The binder covers a patch of mixed character: a helix bearing both hydrophobic side chains and glutamines, a neighbouring strand and loop with acidic residues, and a stretch near the C terminus. The target is a nuclear transport factor 2 family protein from Mumia, and the binder is a nanobody.

Target sequence: MTQSTATSYDTLLSDYLAFWNETDADLRATIAERTFAPGVTYVDPQAEVSGREALSELVGAVHQQLPGARFSPGDLVDGHHDVLRFTWNLGPEGAPDTIVGADVALLTPEGRMSHIVGFIDRAPRA

Starting nanobody: QVQLVETGGGLVQPGGSLRLSCTASGFTIKFLNATWYRQAPGKQRELVAVIRSKDNSTNYTDSVRGRFTISRDNTKNMVYLQMNSLKPEDTAVYYCNVGFQESWGQGTQVTVSS

The two are predicted to dock like this:
Amino acid sequence: MTQSTATSYDTLLSDYLAFWNETDADLRATIAERTFAPGVTYVDPQAEVSGREALSELVGAVHQQLPGARFSPGDLVDGHHDVLRFTWNLGPEGAPDTIVGADVALLTPEGRMSHIVGFIDRAPRA
Amino acid sequence: QVQLVETGGGLVQPGGSLRLSCTASGFTIKFLNATWYRQAPGKQRELVAVIRSKDNSTNYTDSVRGRFTISRDNTKNMVYLQMNSLKPEDTAVYYCNVGFQESWGQGTQVTVSS
Repeated sequence: MTQSTATSYDTLLSDYLAFWNETDADLRATIAERTFAPGVTYVDPQAEVSGREALSELVGAVHQQLPGARFSPGDLVDGHHDVLRFTWNLGPEGAPDTIVGADVALLTPEGRMSHIVGFIDRAPRA
Repeated sequence: QVQLVETGGGLVQPGGSLRLSCTASGFTIKFLNATWYRQAPGKQRELVAVIRSKDNSTNYTDSVRGRFTISRDNTKNMVYLQMNSLKPEDTAVYYCNVGFQESWGQGTQVTVSS
């Protein structure tokens, strides 16, 4: 584990959120190459996918369902060894924390996310 | 336009069957889990059945296990609920949920009465 430049955790979180916020599939694929292992797995309460392409398609589907919503960092970022956990918000301008969640990511030795497990902590389900 | 539309409800006698459909428009369901919920008058909305996108594995609330079957057709962008051996306590409005849906649709009314 390294702490010298925030390259392990802060940069990864920034790239992860940039990936989730990118609505252009070609630009999103470029972000995916620097962020995820080729065989990345992702699971949350609503979706399970494997591979960079499937994960990018999932992101596209989320933006179709929630047009105008954007991900932003929550209050928690924590890591040790090759494990990173963090919270995030998702919502439109004016209500950025409409959905709140938390992810845990396992990292490769090269610092890319290889396994991501997510939870939804709060969502508007009237 | 992003929509989920539930259809297939109706009036049926106890022991009868109905098949509910949920049609998704404006997004693909391929990578998303799908869930049926129901809400009876004066009660909270409750989970009925879930089907996972990864392997189509299913789970059911105890009161419908063995009687209801959830399924999906990703090429038609649809989710189904086959309801057999219907009982009066199954009377409710049934709602479909797929992915990160923020609001409920109108649902489809199922009424089981003699």

All structures here, and every verdict on whether a replacement helps or hurts binding, are computed rather than measured. Residues are numbered sequentially along each chain, not by an antibody scheme, and replacements are always in the binder.

## Design 1: Q101R

Does Q101R, in CDR3, reduce the binder's predicted affinity?

Result: Yes, it reduces it. The glutamine only grazes target Q65, and with the longer, positively charged arginine the binder cannot be placed reliably. So faint a contact does not explain the loss.

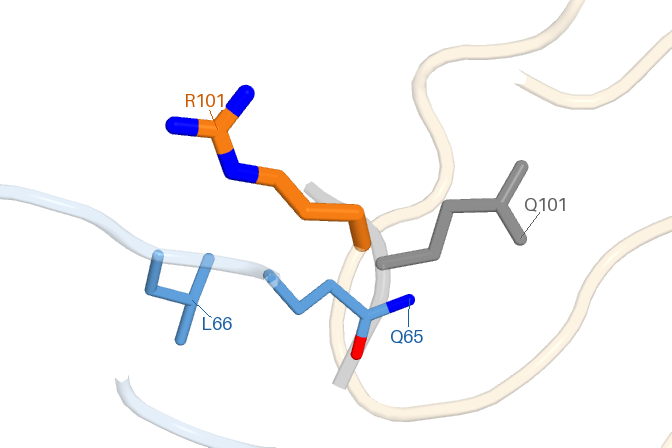
Q101R beside target Q65 and L66, with the old side chain gray, the new one orange and target residues blue. The close-ups each come from a single predicted structure, whose polar contacts are dashed; the text follows the consensus of the predictions, so the two can differ.

## Design 2: S53V

True or false: S53V, in CDR2, would cost the binder some predicted binding.

Result: True, binding is expected to fall. The serine lightly brushes target A47 and E48, while the valine variant has no dependable modelled position. A small polar residue may suit this partly acidic edge better than a bulkier one.

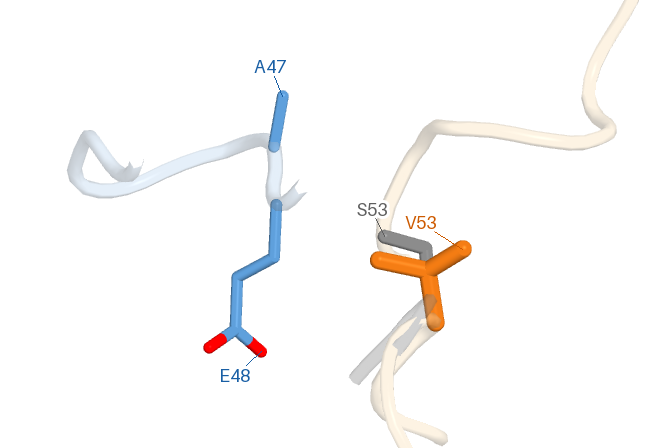
S53V with target A47 and E48.

## Design 3: V98T

What does V98T, in CDR3, do to the modelled interaction?

Result: It loosens it. Binder V98 hydrogen bonds to target Q65 through its backbone, and threonine leaves the docking uncertain. Threonine could make the same bond, so the cost may be indirect, perhaps from a hydroxyl unsettling the loop.

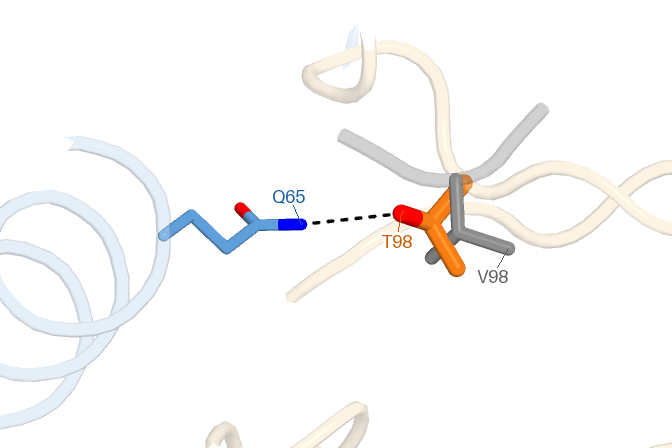
V98T next to target Q65.

## Design 4: G99N

Is predicted binding preserved in the CDR3 variant G99N?

Result: No, it's reduced. The glycine just reaches target Q46 and Q65, and no convincing complex emerges with asparagine. There may be little room here for a side chain.

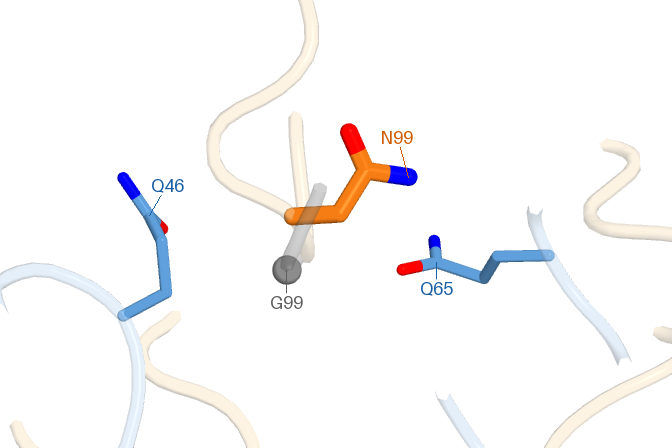
G99N, laid onto the earlier design's pose, with target Q46 and Q65.

## Design 5: G99R

Does a long, flexible side chain at the same spot, G99R, lower the computed affinity?

Result: Yes, it lowers it. Glycine's light contact with target Q46 and Q65 gives way to an uncertain binding mode. Arginine's flexibility apparently does not make up for its size.

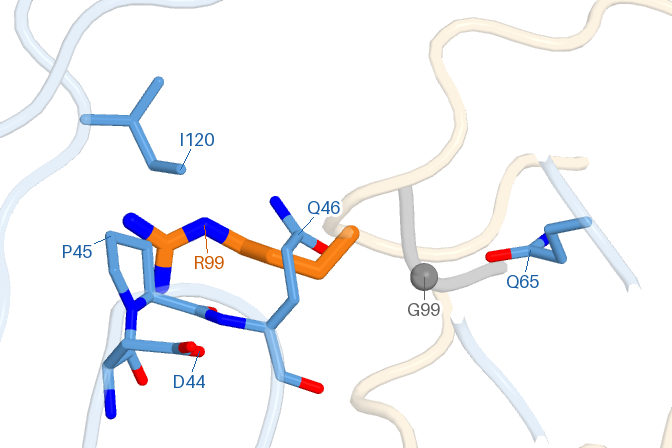
G99R, laid onto the earlier design's pose, with target D44, P45, Q46, Q65 and I120.

## Design 6: G99I

True or false: the hydrophobic replacement G99I would weaken modelled binding.

Result: True, predicted binding drops. Isoleucine puts a branched hydrocarbon where glycine skims the polar target residues Q46 and Q65, and the binder's placement becomes unreliable. The starting nanobody remains the best design so far.

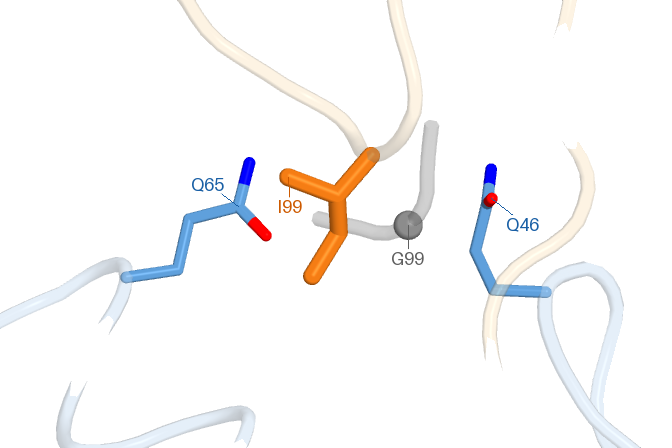
G99I near target Q46 and Q65.

## Design 7: L32F/R52Q

What does L32F/R52Q, spanning CDR1 and CDR2, do to the predicted interaction?

Result: It tightens it, and both replacements are carried forward. Binder L32 makes only glancing contact with target Q46, A47, L58 and Q65, whereas F32 settles against L58, A61 and V62 on the helix. Binder R52 forms a salt bridge with target E48, but Q52 has no lasting partner.

Elsewhere, binder F31 gains target A61, binder F100 trades target Q46 for I99, and binder E102 loses target L66. An aromatic ring covering the hydrophobic helix face plausibly outweighs the lost salt bridge, but neither replacement is tested alone, so neither can take the credit.

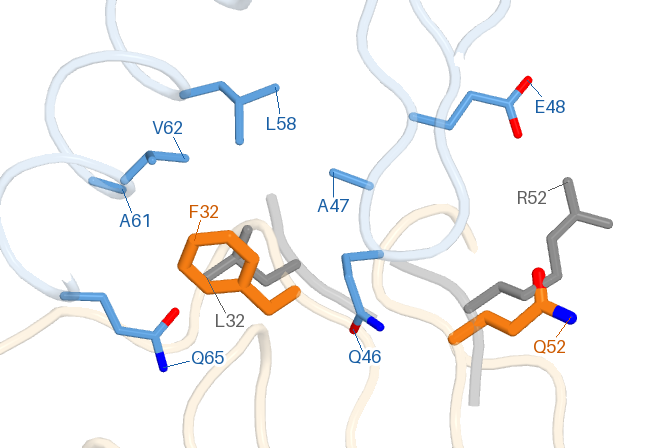
L32F/R52Q with target Q46, A47, E48, L58, A61, V62 and Q65.

## Design 8: G99F

Is computed binding preserved when G99F is added to L32F/R52Q?

Result: No, it's greatly reduced. Glycine still sits lightly against target Q46 and Q65, and with phenylalanine the complex is no longer well defined. The large ring probably crowds this spot.

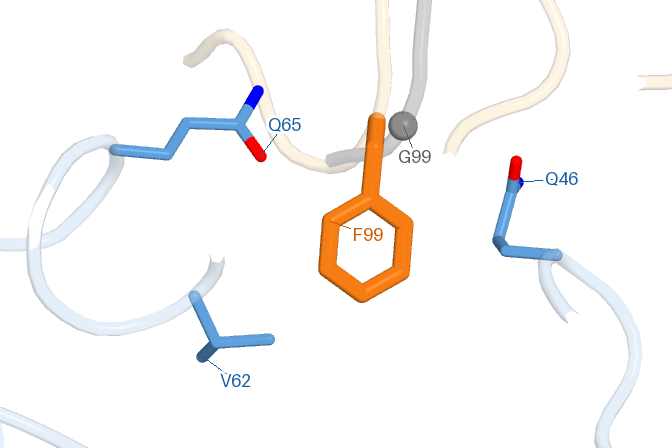
G99F with target Q46, V62 and Q65.

## Design 9: G99D

Does the small, acidic replacement G99D reduce predicted affinity?

Result: Yes, sharply. Aspartate could in principle hydrogen bond to glycine's neighbours, target Q46 and Q65, yet no trustworthy arrangement appears. With such varied side chains all losing, the likely requirement is glycine's tiny size or its backbone freedom.

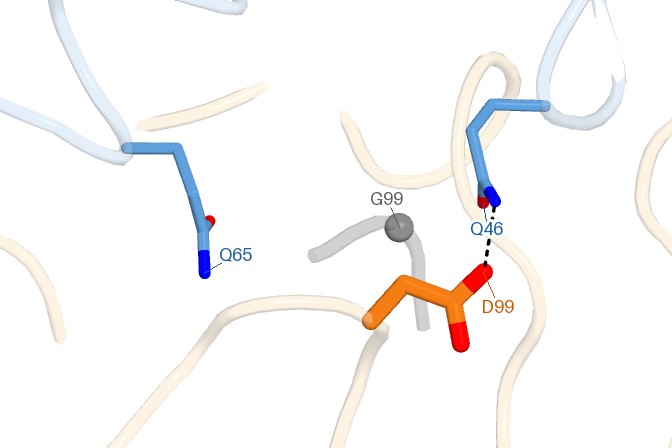
G99D beside target Q46 and Q65.

## Design 10: F100S

True or false: F100S, in CDR3, would cost the binder some of its expected binding.

Result: True, and the predicted loss is large. The phenylalanine nestles among target V62, L66, I99 and I120, while its backbone hydrogen bonds to Q65. Serine leaves the docking unresolved, presumably because it is too small and polar to fill that hydrophobic pocket.

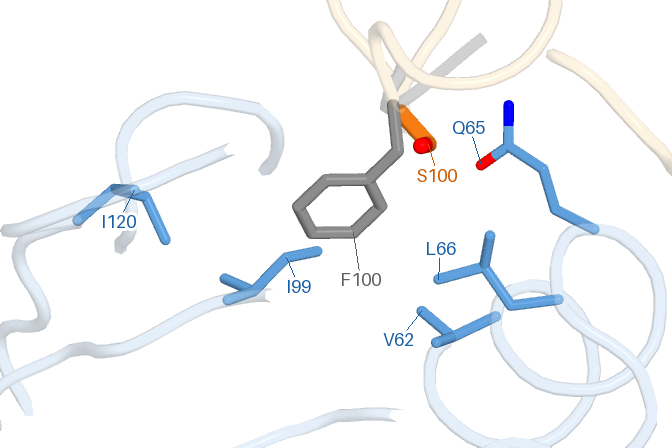
F100S with target V62, Q65, L66, I99 and I120.

## Design 11: S53Y

What does an aromatic residue in CDR2, S53Y, do to the computed interaction?

Result: It loosens it considerably. Serine sits at the fringe of target Q46, A47 and E48, and the tyrosine variant cannot be positioned with confidence. Tyrosine keeps a hydroxyl, so together with S53V this points to bulk as the likely problem.

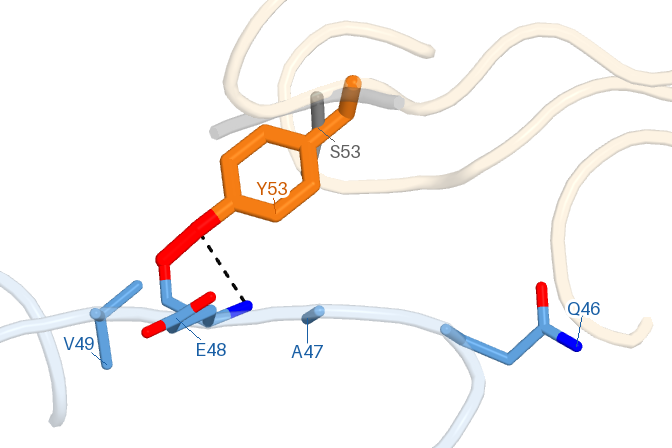
S53Y alongside target Q46, A47, E48 and V49.

## Design 12: F32Y

Is modelled binding preserved in the CDR1 variant F32Y?

Result: No, it's reduced. Tyrosine keeps the ring's contacts with target L58, A61 and V62 and adds a hydrogen bond to the V62 backbone, while binder F100 regains target Q46. The contacts do not explain the decline, though stripping water from the hydroxyl may cost more than the bond repays.

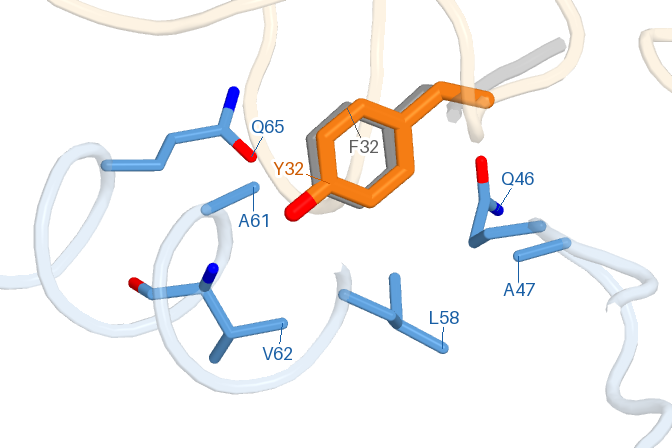
F32Y with target Q46, A47, L58, A61, V62 and Q65.

## Design 13: F27V

Does F27V, also in CDR1, lower the expected affinity?

Result: Yes, by a wide margin. Binder F27 lies against target Q64 and Q65, and with valine the binding mode is unclear. Glutamines can offer a ring a broad surface, which valine is probably too short to cover.

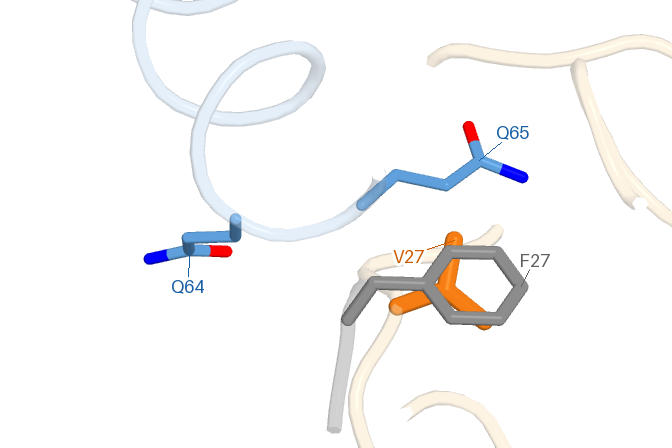
F27V next to target Q64 and Q65.

## Design 14: E102L

True or false: E102L, in CDR3, would cost the binder predicted binding.

Result: False; it is predicted to gain binding. In the best design so far, E102 has no consistent contact with the target, whereas leucine rests against target L66 and P124. Binder F100 also recovers target Q46. A hydrocarbon seems a better match than a charge for this nonpolar patch, and E102L is kept.

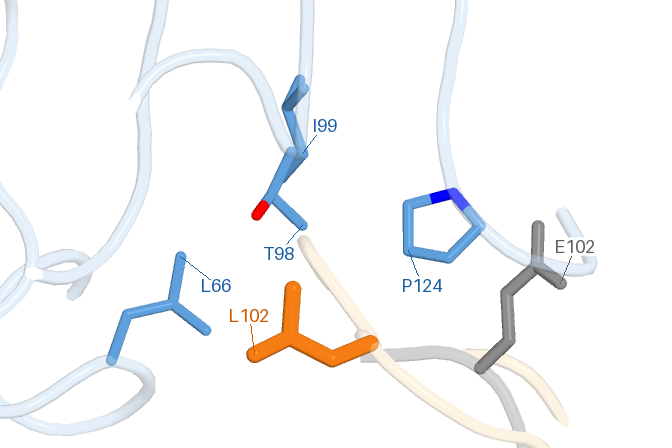
E102L, with the old binder laid onto the new pose, near target L66, T98, I99 and P124.

## Design 15: F100Y

What does adding a hydroxyl in CDR3, F100Y, do to the modelled interaction?

Result: It tightens it. Tyrosine retains contact with target Q46, V62 and I120, along with the backbone bond to Q65. It gives up L66 and I99 but now presses against target D44 and hydrogen bonds to it. That acidic partner probably makes the hydroxyl worthwhile, and F100Y joins the best design so far.

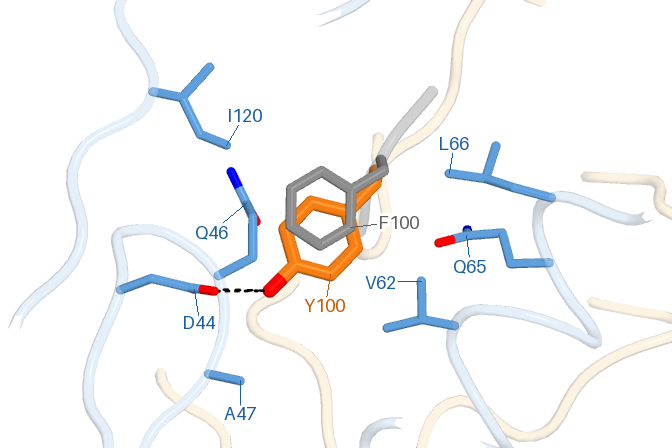
F100Y with target D44, Q46, A47, V62, Q65, L66 and I120.

## Design 16: L102W

Is predicted binding preserved with a larger CDR3 residue, L102W?

Result: No, it's reduced. Leucine contacts target L66, I99 and P124. Tryptophan keeps L66 and I99, loses P124 and spreads to A69, G91, P92 and T98, while binder F31 picks up target A61. The wider footprint offers no clear reason for the drop; leucine may simply fit better beside P124, and it stays.

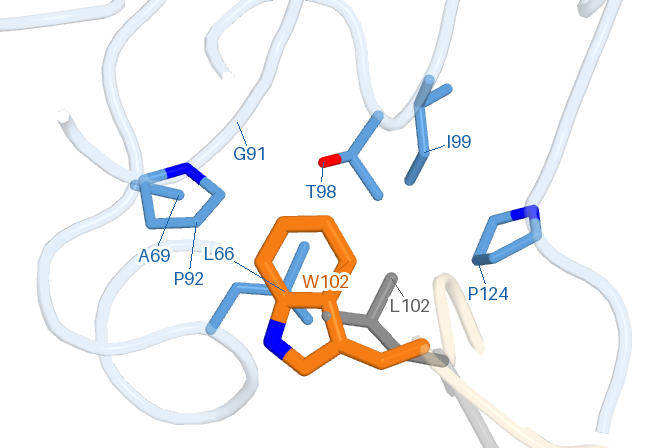
L102W with target L66, A69, G91, P92, T98, I99 and P124.

## Design 17: F27T/V98T

Does F27T/V98T, placing threonines in CDR1 and CDR3, reduce computed affinity?

Result: Yes, it reduces it. Binder T27 still touches target Q65 and swaps the ring's packing against Q64 for a hydrogen bond. Binder T98 loses the backbone bond to Q65 and merely brushes it.

Binder F32, Y100 and W104 gain contact with target Q65, L66 and A126 respectively, but binder N97 and Q101 let go of target R125. Earlier replacements at both positions lost ground, so either could be responsible. Neither is kept.

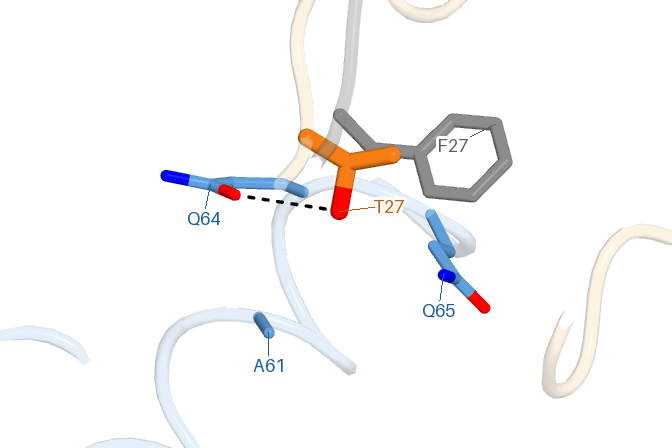
F27T near target A61, Q64 and Q65.

## What the predictions favor

The best design overall is L32F/R52Q/F100Y/E102L. It is predicted to bind far better than the starting nanobody, with a confidently modelled interface.

Final sequence: QVQLVETGGGLVQPGGSLRLSCTASGFTIKFFNATWYRQAPGKQRELVAVIQSKDNSTNYTDSVRGRFTISRDNTKNMVYLQMNSLKPEDTAVYYCNVGYQLSWGQGTQVTVSS

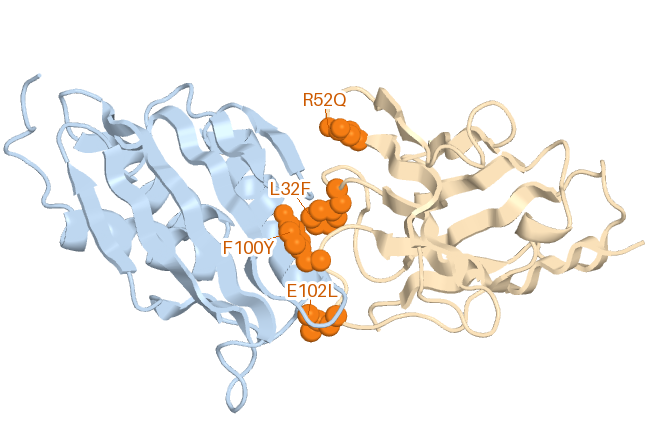
The whole final complex, with the target pale blue, the binder pale orange and side chains that differ from the start as orange spheres.

The predictions favor aromatic rings along the target helix: binder F27 against Q64 and Q65, and binder F32, introduced together with Q52, against L58, A61 and V62. In CDR3, they favor a tyrosine at 100 that fills the pocket and reaches target D44, and a medium-sized hydrophobic leucine at 102 against target L66, I99 and P124.

Polar contacts surround this core. Binder V98 and Y100 hold target Q65 through their backbones. Binder N33 hydrogen bonds to the backbone of target P45 and Q46, binder K54 pairs with target E48, and binder N97 bonds to target R125, though these last positions are never varied.

The models disfavor every side chain tried in place of binder G99, added bulk at S53, smaller residues at 27 or 100, threonine at 98 and arginine at 101. Extra contacts alone are no guarantee: tyrosine at 32 adds a hydrogen bond and tryptophan at 102 widens the footprint, yet both lower predicted binding.